Student: The binder covers several helices and the adjoining tail of a DUF488 family protein from Nitrososphaerota.

The target sequence is: MIKTKRIYDPKEDSDGIRILITRKWPPGQKKDRFDEWIKDLSPEEDTLNKWEDSKRTEEDWKRYSVKFYPQMKESKAVDKIEELRQRSKKGETITLLCFCEKGEHCHRYIVKSLIEGSSTVIESD

The starting minibinder, 72 residues long, is: SEQFIRELQALMPLMTDEERRDAVILGLFMKQFGPRDPGTIQAFRELIQVLRANGNEEAARRVEEIFRRAQQ

Co-folded model of the target and the binder:
Amino acid sequence: MIKTKRIYDPKEDSDGIRILITRKWPPGQKKDRFDEWIKDLSPEEDTLNKWEDSKRTEEDWKRYSVKFYPQMKESKAVDKIEELRQRSKKGETITLLCFCEKGEHCHRYIVKSLIEGSSTVIESD
Amino acid sequence: SEQFIRELQALMPLMTDEERRDAVILGLFMKQFGPRDPGTIQAFRELIQVLRANGNEEAARRVEEIFRRAQQ
């Protein structure tokens, strides 16, 4: 089962394996907030910086998405997506962690959709 | 857009894992930006390219049909 959550939200036993998919270390958080860190599922620095420095409009998210999807098709990202899919099929619960606020566009929902092979995923934790 | 996404999801069993990744991307562009957005059209073209390169003509024709209807 693939779940999504903000790293700042309460840690719960139902989260299973907690995997950080950010490029940078979460400010103010300790190592015990997550079990694994997979940077290959994060946006490249330039893509991330342009989004963070933008007004975060729908047009800005489109620019982000046009860059992010090809990054997730690179072999290192594909390998991690396939690994997590197989782990989920074997019965692991995996929670993908990032910083983004509830209701904001976030790559954690894109990565969940890619792992699950479904475009019906709701952008919600 | 929701009709397209449901029909695309129903076609994914006809696809390999590689093809399905491109199909998911198309569905997400459709959901967020609509059928006429250049990014959505590009995601559609990339899916058709991989389906046809792999000889998956049935899935390619069905994706083209549902995408054409979504343009209307």

Tutor: Every structure and binding effect here comes from computation rather than measurement. Each trial makes substitutions in the binder and is compared with the best design so far.

Student: What happens with Gln32→Leu/Phe33→Trp?

Tutor: In the binder's second helix, Gln32 hydrogen-bonds to target Trp61, and Phe33 rests against target Trp61 and Lys62. The variant is expected to be a much weaker binder. No reliable bound arrangement emerges, so contacts cannot explain why.

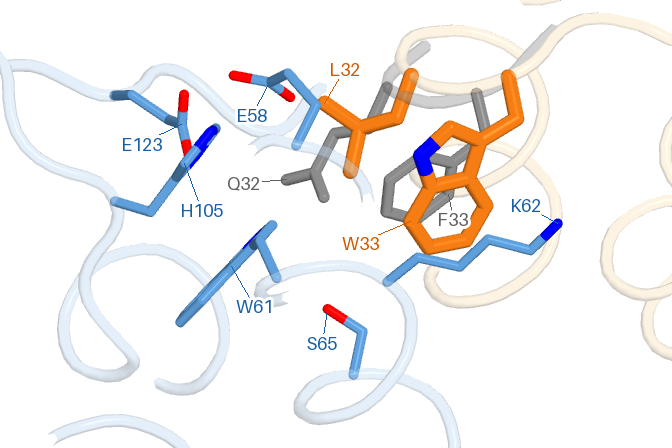
Gln32→Leu/Phe33→Trp near target Trp61 and Lys62, with old side chains gray, new ones orange and target residues blue. Dashes in these pictures mark polar contacts in a single prediction; a bond that most other predictions lack is treated as absent in the text.

Student: And Gln32→Tyr/Asp37→Glu?

Tutor: Gln32 bonds to target Trp61, while Asp37, in a loop, forms a salt bridge with target Lys62. Again a much weaker binder is expected. Its placement is uncertain, and neither substitution can be singled out.

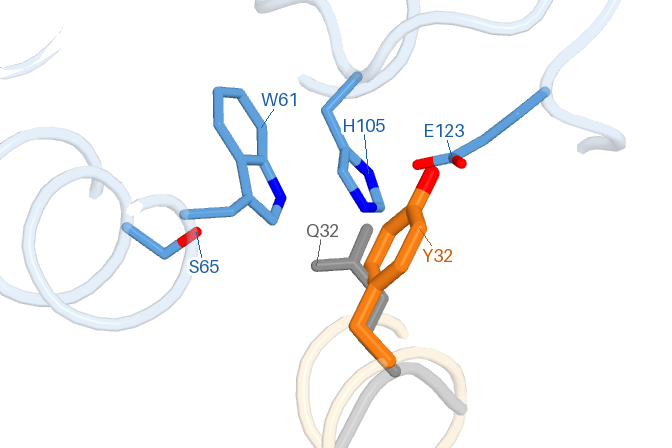
Gln32→Tyr, overlaid on the earlier design's pose, near target Trp61 and Ser65.

Student: What about Ile25→Phe/Phe29→Leu, midway along the second helix?

Tutor: Ile25 touches target Tyr69 and Lys73, and Phe29 covers target Ser65, Val66 and Tyr69. This design is expected to be a weaker binder. Phe25 adds target Met72 and Leu114, but Leu29 keeps only Tyr69, and binder Gln9 loses several tail contacts. Those losses may outweigh the gains.

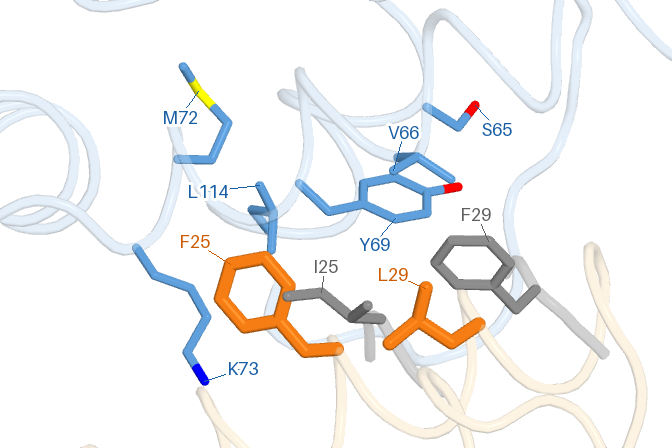
Ile25→Phe/Phe29→Leu with target Val66, Tyr69, Met72 and Lys73.

Student: How does Gln32→Asn/Phe33→His fare?

Tutor: The original pair contacts target Trp61 and Lys62. Replacing it is expected to give a weaker binder. Asn32 only grazes target Tyr69, and His33 keeps just Lys62, so the smaller side chains perhaps fall short of Trp61.

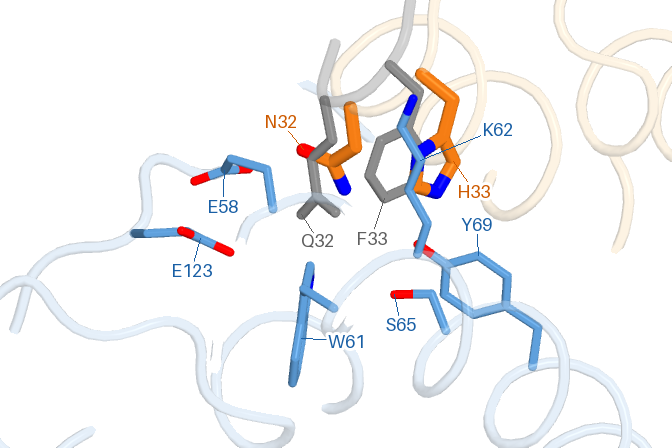
Gln32→Asn/Phe33→His near target Trp61, Lys62 and Tyr69.

Student: And Arg20→Lys/Val24→Ala?

Tutor: On the same helix, Arg20 has no steady partner, while Val24 nestles against target Ser113, Leu114, Gly117 and Ser118. The expectation is a much weaker binder. No dependable complex is predicted. Alanine may leave that patch underfilled, though its effect is not isolated.

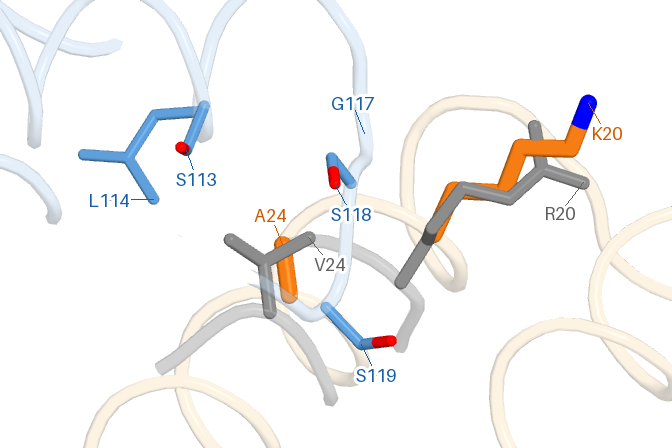
Arg20→Lys/Val24→Ala with target Ser113, Leu114 and Gly117.

Student: What does Phe29→Tyr/Gly39→Asn do?

Tutor: Phe29 lies on target Ser65, Val66 and Tyr69; Gly39, in the third helix, makes no lasting contact. This is expected to be a stronger binder, and both substitutions carry forward. Tyr29 touches only Tyr69, and Asn39 brushes Val66. Elsewhere, binder Arg21, Ile25 and Gln32 gain contacts with target Glu82, Leu114 and Lys62, respectively, so the benefit may come from the helix settling differently.

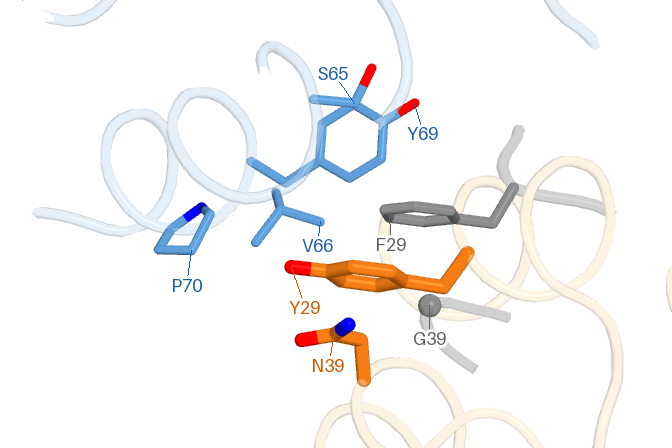
Phe29→Tyr/Gly39→Asn near target Ser65, Val66 and Tyr69.

Student: What about Gln9→Ser/Tyr29→Leu?

Tutor: Gln9, in the first helix, hydrogen-bonds to the target backbone at Gly117 and Ser119, and Tyr29 leans on target Tyr69. A much weaker binder is expected. Ser9 scarcely reaches Ser119. Leu29 still meets Tyr69, but binder Gln32 loses its bond to that residue. The missing hydrogen bonds are a plausible cause.

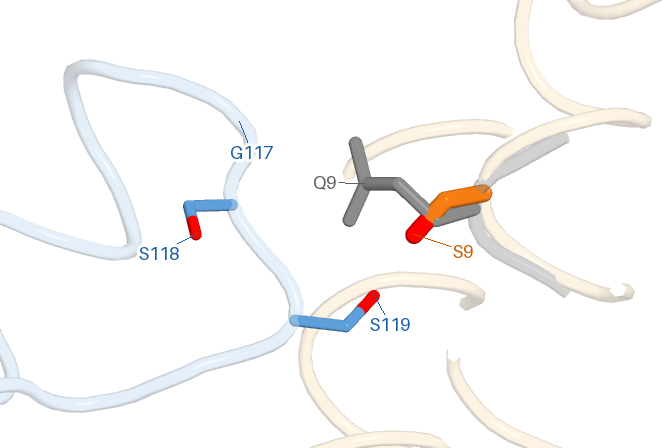
Gln9→Ser beside target Gly117, Ser118 and Ser119.

Student: And Val24→Glu alone?

Tutor: Val24 sits against target Ser113, Leu114, Gly117 and Ser118. With glutamate, the design is expected to be a much weaker binder. Glu24 gains a salt bridge to target Arg85 and a backbone hydrogen bond to Ser119, but of the old patch retains only Gly117. These polar contacts apparently cannot replace snug nonpolar packing.

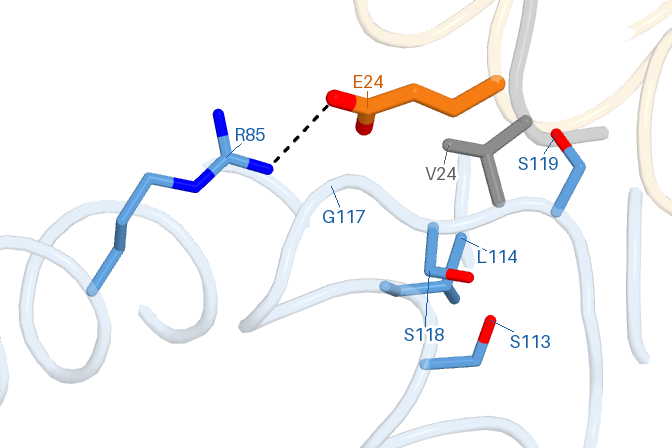
Val24→Glu with target Arg85, Leu114, Gly117 and Ser119.

Student: How about Gln32→Met?

Tutor: In the best design so far, Gln32 touches target Lys62 and hydrogen-bonds to Ser65 and Tyr69. Methionine is expected to make a weaker binder. It lies against Lys62 and Ser65 without either bond, suggesting that the polar tip matters.

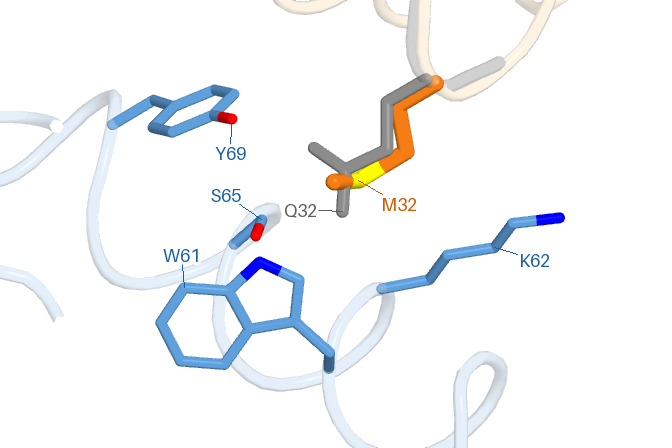
Gln32→Met among target Lys62, Ser65 and Tyr69.

Student: What happens with Arg21→Ile?

Tutor: Arg21, early in the second helix, touches target Val78 and pairs with Glu82. The variant is expected to be a stronger binder, so Ile21 is kept. It contacts target Val78 and Ile81, while binder Ile25 regains target Tyr69. A branched hydrocarbon probably suits this nonpolar patch enough to offset losing the salt bridge, along with that between binder Asp22 and target Lys73.

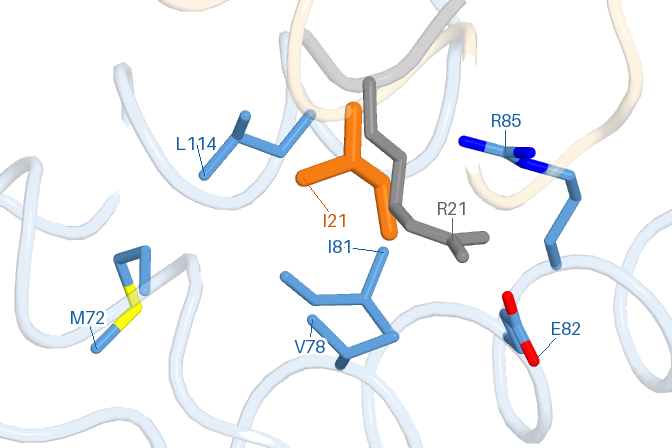
Arg21→Ile near target Val78, Ile81 and Glu82.

Student: And Met12→Phe/Asp17→Pro?

Tutor: Met12, in the first helix, skims target Gly117 and Ser119. Asp17 makes a salt bridge with target Arg85 and a hydrogen bond with Gln86. A stronger binder is expected, and both substitutions stay. Phe12 hardly contacts Gly117, while Pro17 rests on target Glu82. Binder Arg20 now pairs with Glu82 and touches Arg85, and the Asp22 bridge returns. Proline may suit the start of the second helix, but the credit cannot be divided.

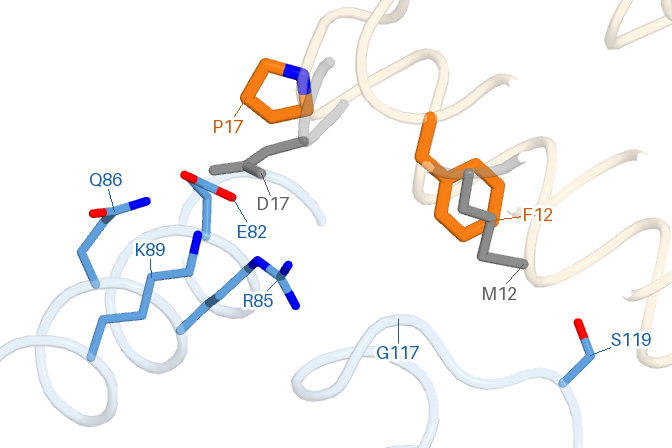
Met12→Phe/Asp17→Pro with target Glu82, Arg85, Gln86 and Gly117.

Student: What does Phe33→Leu do?

Tutor: Phe33 now lies against target Lys62 and Val66. The variant is expected to be about as strong a binder, and is not adopted. Leu33 keeps only Lys62, so the ring seems dispensable.

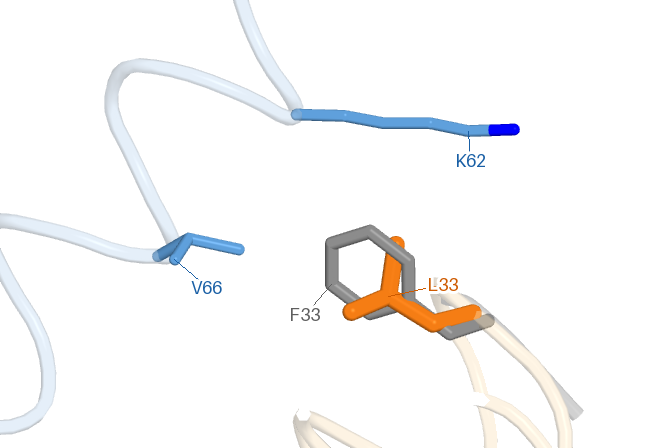
Phe33→Leu beside target Lys62 and Val66.

Student: How does Ile25→Phe/Asn39→Ile fare?

Tutor: Ile25 contacts target Tyr69, Met72, Lys73 and Leu114, and Asn39 grazes target Val66. This one is expected to be a weaker binder. Phe25 trades Lys73 for target Ile110, and Ile39 meets target Lys62 and Val66. Binder Ile21 loses target Val78, and binder Leu28 loses Tyr69, so the bulky ring may displace its neighbors.

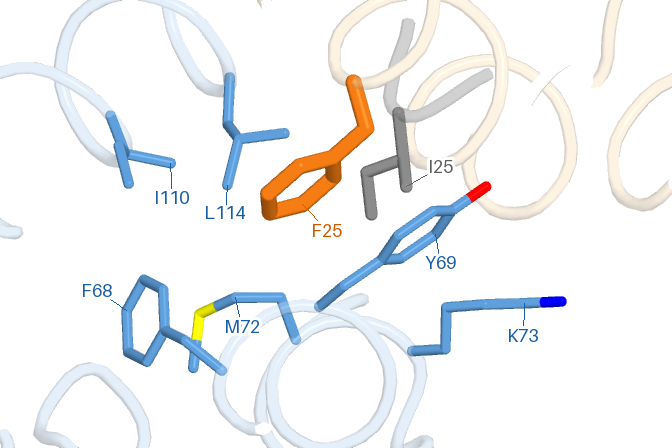
Ile25→Phe among target Tyr69, Met72, Ile110 and Leu114.

Student: And Arg20→His/Tyr29→His?

Tutor: Arg20 pairs with target Glu82 and lies against the like-charged Arg85; Tyr29 touches target Tyr69. The histidines are expected to yield a weaker binder. His20 hydrogen-bonds to Arg85, and His29 stays on Tyr69. Losing the salt bridge may contribute, as may losing binder Lys31's bond to target Thr120.

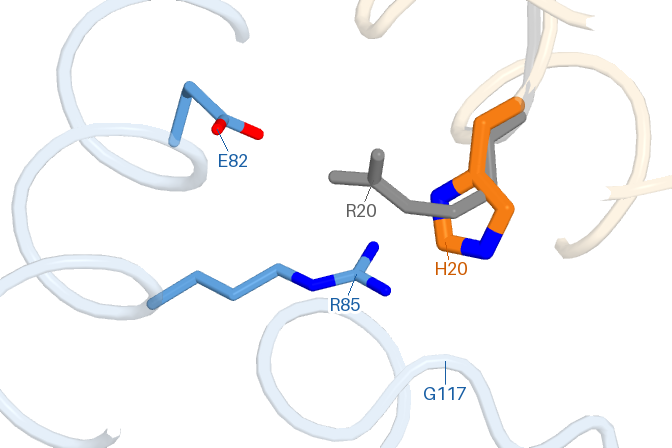
Arg20→His near target Glu82 and Arg85.

Student: What about Lys31→Ser/Phe33→Tyr?

Tutor: Late in the second helix, Lys31 hydrogen-bonds to target Thr120, and Phe33 covers target Lys62 and Val66. The result is expected to be a much weaker binder. Ser31 bonds to the backbone of target Ser119 instead, and Tyr33 keeps only Lys62. Binder Gln32 loses target Lys62 and Ser65, suggesting that this end of the helix loosens.

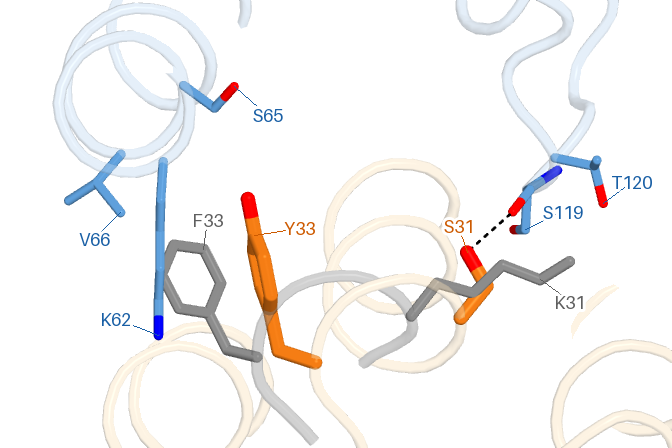
Lys31→Ser/Phe33→Tyr with target Lys62, Val66, Ser119 and Thr120.

Student: And Gly27→Ala/Asn39→Gln?

Tutor: Gly27, in the second helix, brushes target Ser119, as Asn39 does target Val66. A weaker binder is expected. Ala27 remains marginal, and Gln39 settles on Val66. Binder Ile5 and Val24 lose contacts with Ser119 while binder Gln9 gains one, leaving no clear explanation.

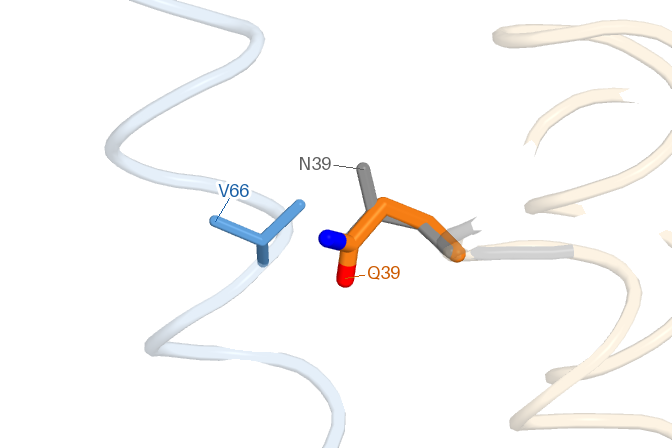
Asn39→Gln beside target Val66.

Student: What happens with Val24→Leu/Tyr29→Lys?

Tutor: Val24 touches target Leu114 and Gly117, with a backbone hydrogen bond to Ser119; Tyr29 rests on target Tyr69. Together the substitutions are expected to make a weaker binder. Those contacts survive, and Leu24 adds target Ser118, but binder Ile25 loses target Met72 and Leu114. Disturbed neighboring packing may be the cost.

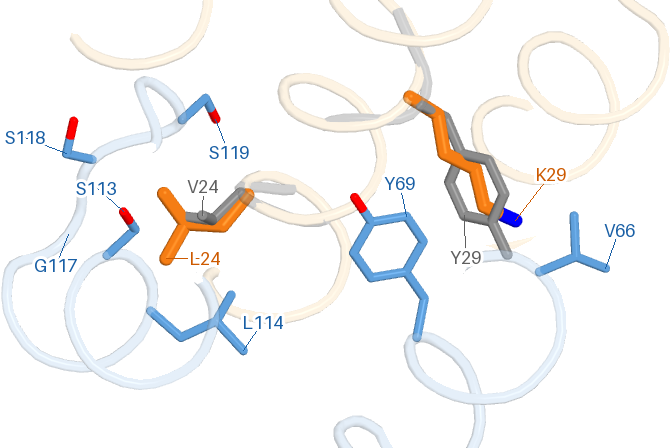
Val24→Leu/Tyr29→Lys with target Tyr69, Leu114 and Ser118.

Student: And Val24→Ile/Gln32→Asp?

Tutor: Val24 has those same partners, while Gln32 touches target Lys62 and bonds to Ser65 and Tyr69. Expected binding is essentially unchanged, and neither substitution is kept. Ile24 reproduces valine's contacts, and Asp32 both touches and hydrogen-bonds to Tyr69, which may preserve enough of the interface.

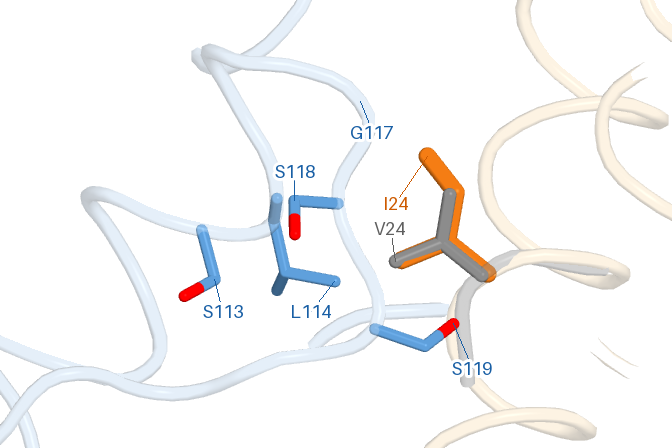
Val24→Ile near target Leu114, Gly117 and Ser119.

Student: Which design is best overall?

Tutor: The one carrying Met12→Phe/Asp17→Pro/Arg21→Ile/Phe29→Tyr/Gly39→Asn. It is expected to be a much stronger binder than the start, and its interface is confidently predicted.

Its sequence is: SEQFIRELQALFPLMTPEERIDAVILGLYMKQFGPRDPNTIQAFRELIQVLRANGNEEAARRVEEIFRRAQQ

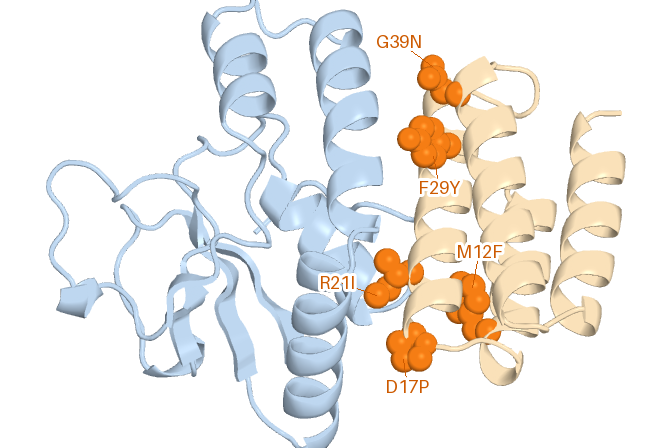
The whole final complex, with the target pale blue, the binder pale orange and side chains that differ from the start as orange spheres.

Student: So what does this target want from a binder?

Tutor: The predictions favor a helix with a closely fitted nonpolar face. Binder Ile21 meets target Val78 and Ile81; valine or isoleucine at 24 meets target Leu114 and Gly117; and binder Ile25, Leu28 and Tyr29 gather around target Tyr69. At 33, phenylalanine or leucine serves against target Lys62.

Around that face, they favor polar links: a side chain at 32 that hydrogen-bonds to target Tyr69, binder Lys31 reaching target Thr120, binder Arg20 pairing with target Glu82, and binder Asp22 and Glu46 pairing with target Lys73.

They argue most directly against glutamate at 24 and methionine at 32. Phenylalanine at 25, alanine or leucine at 24, serine at 9 or 31, and leucine, histidine or lysine at 29 also look unfavorable, though each appears only alongside another substitution. Above all, the predictions favor side chains that fit without costing their neighbors' contacts.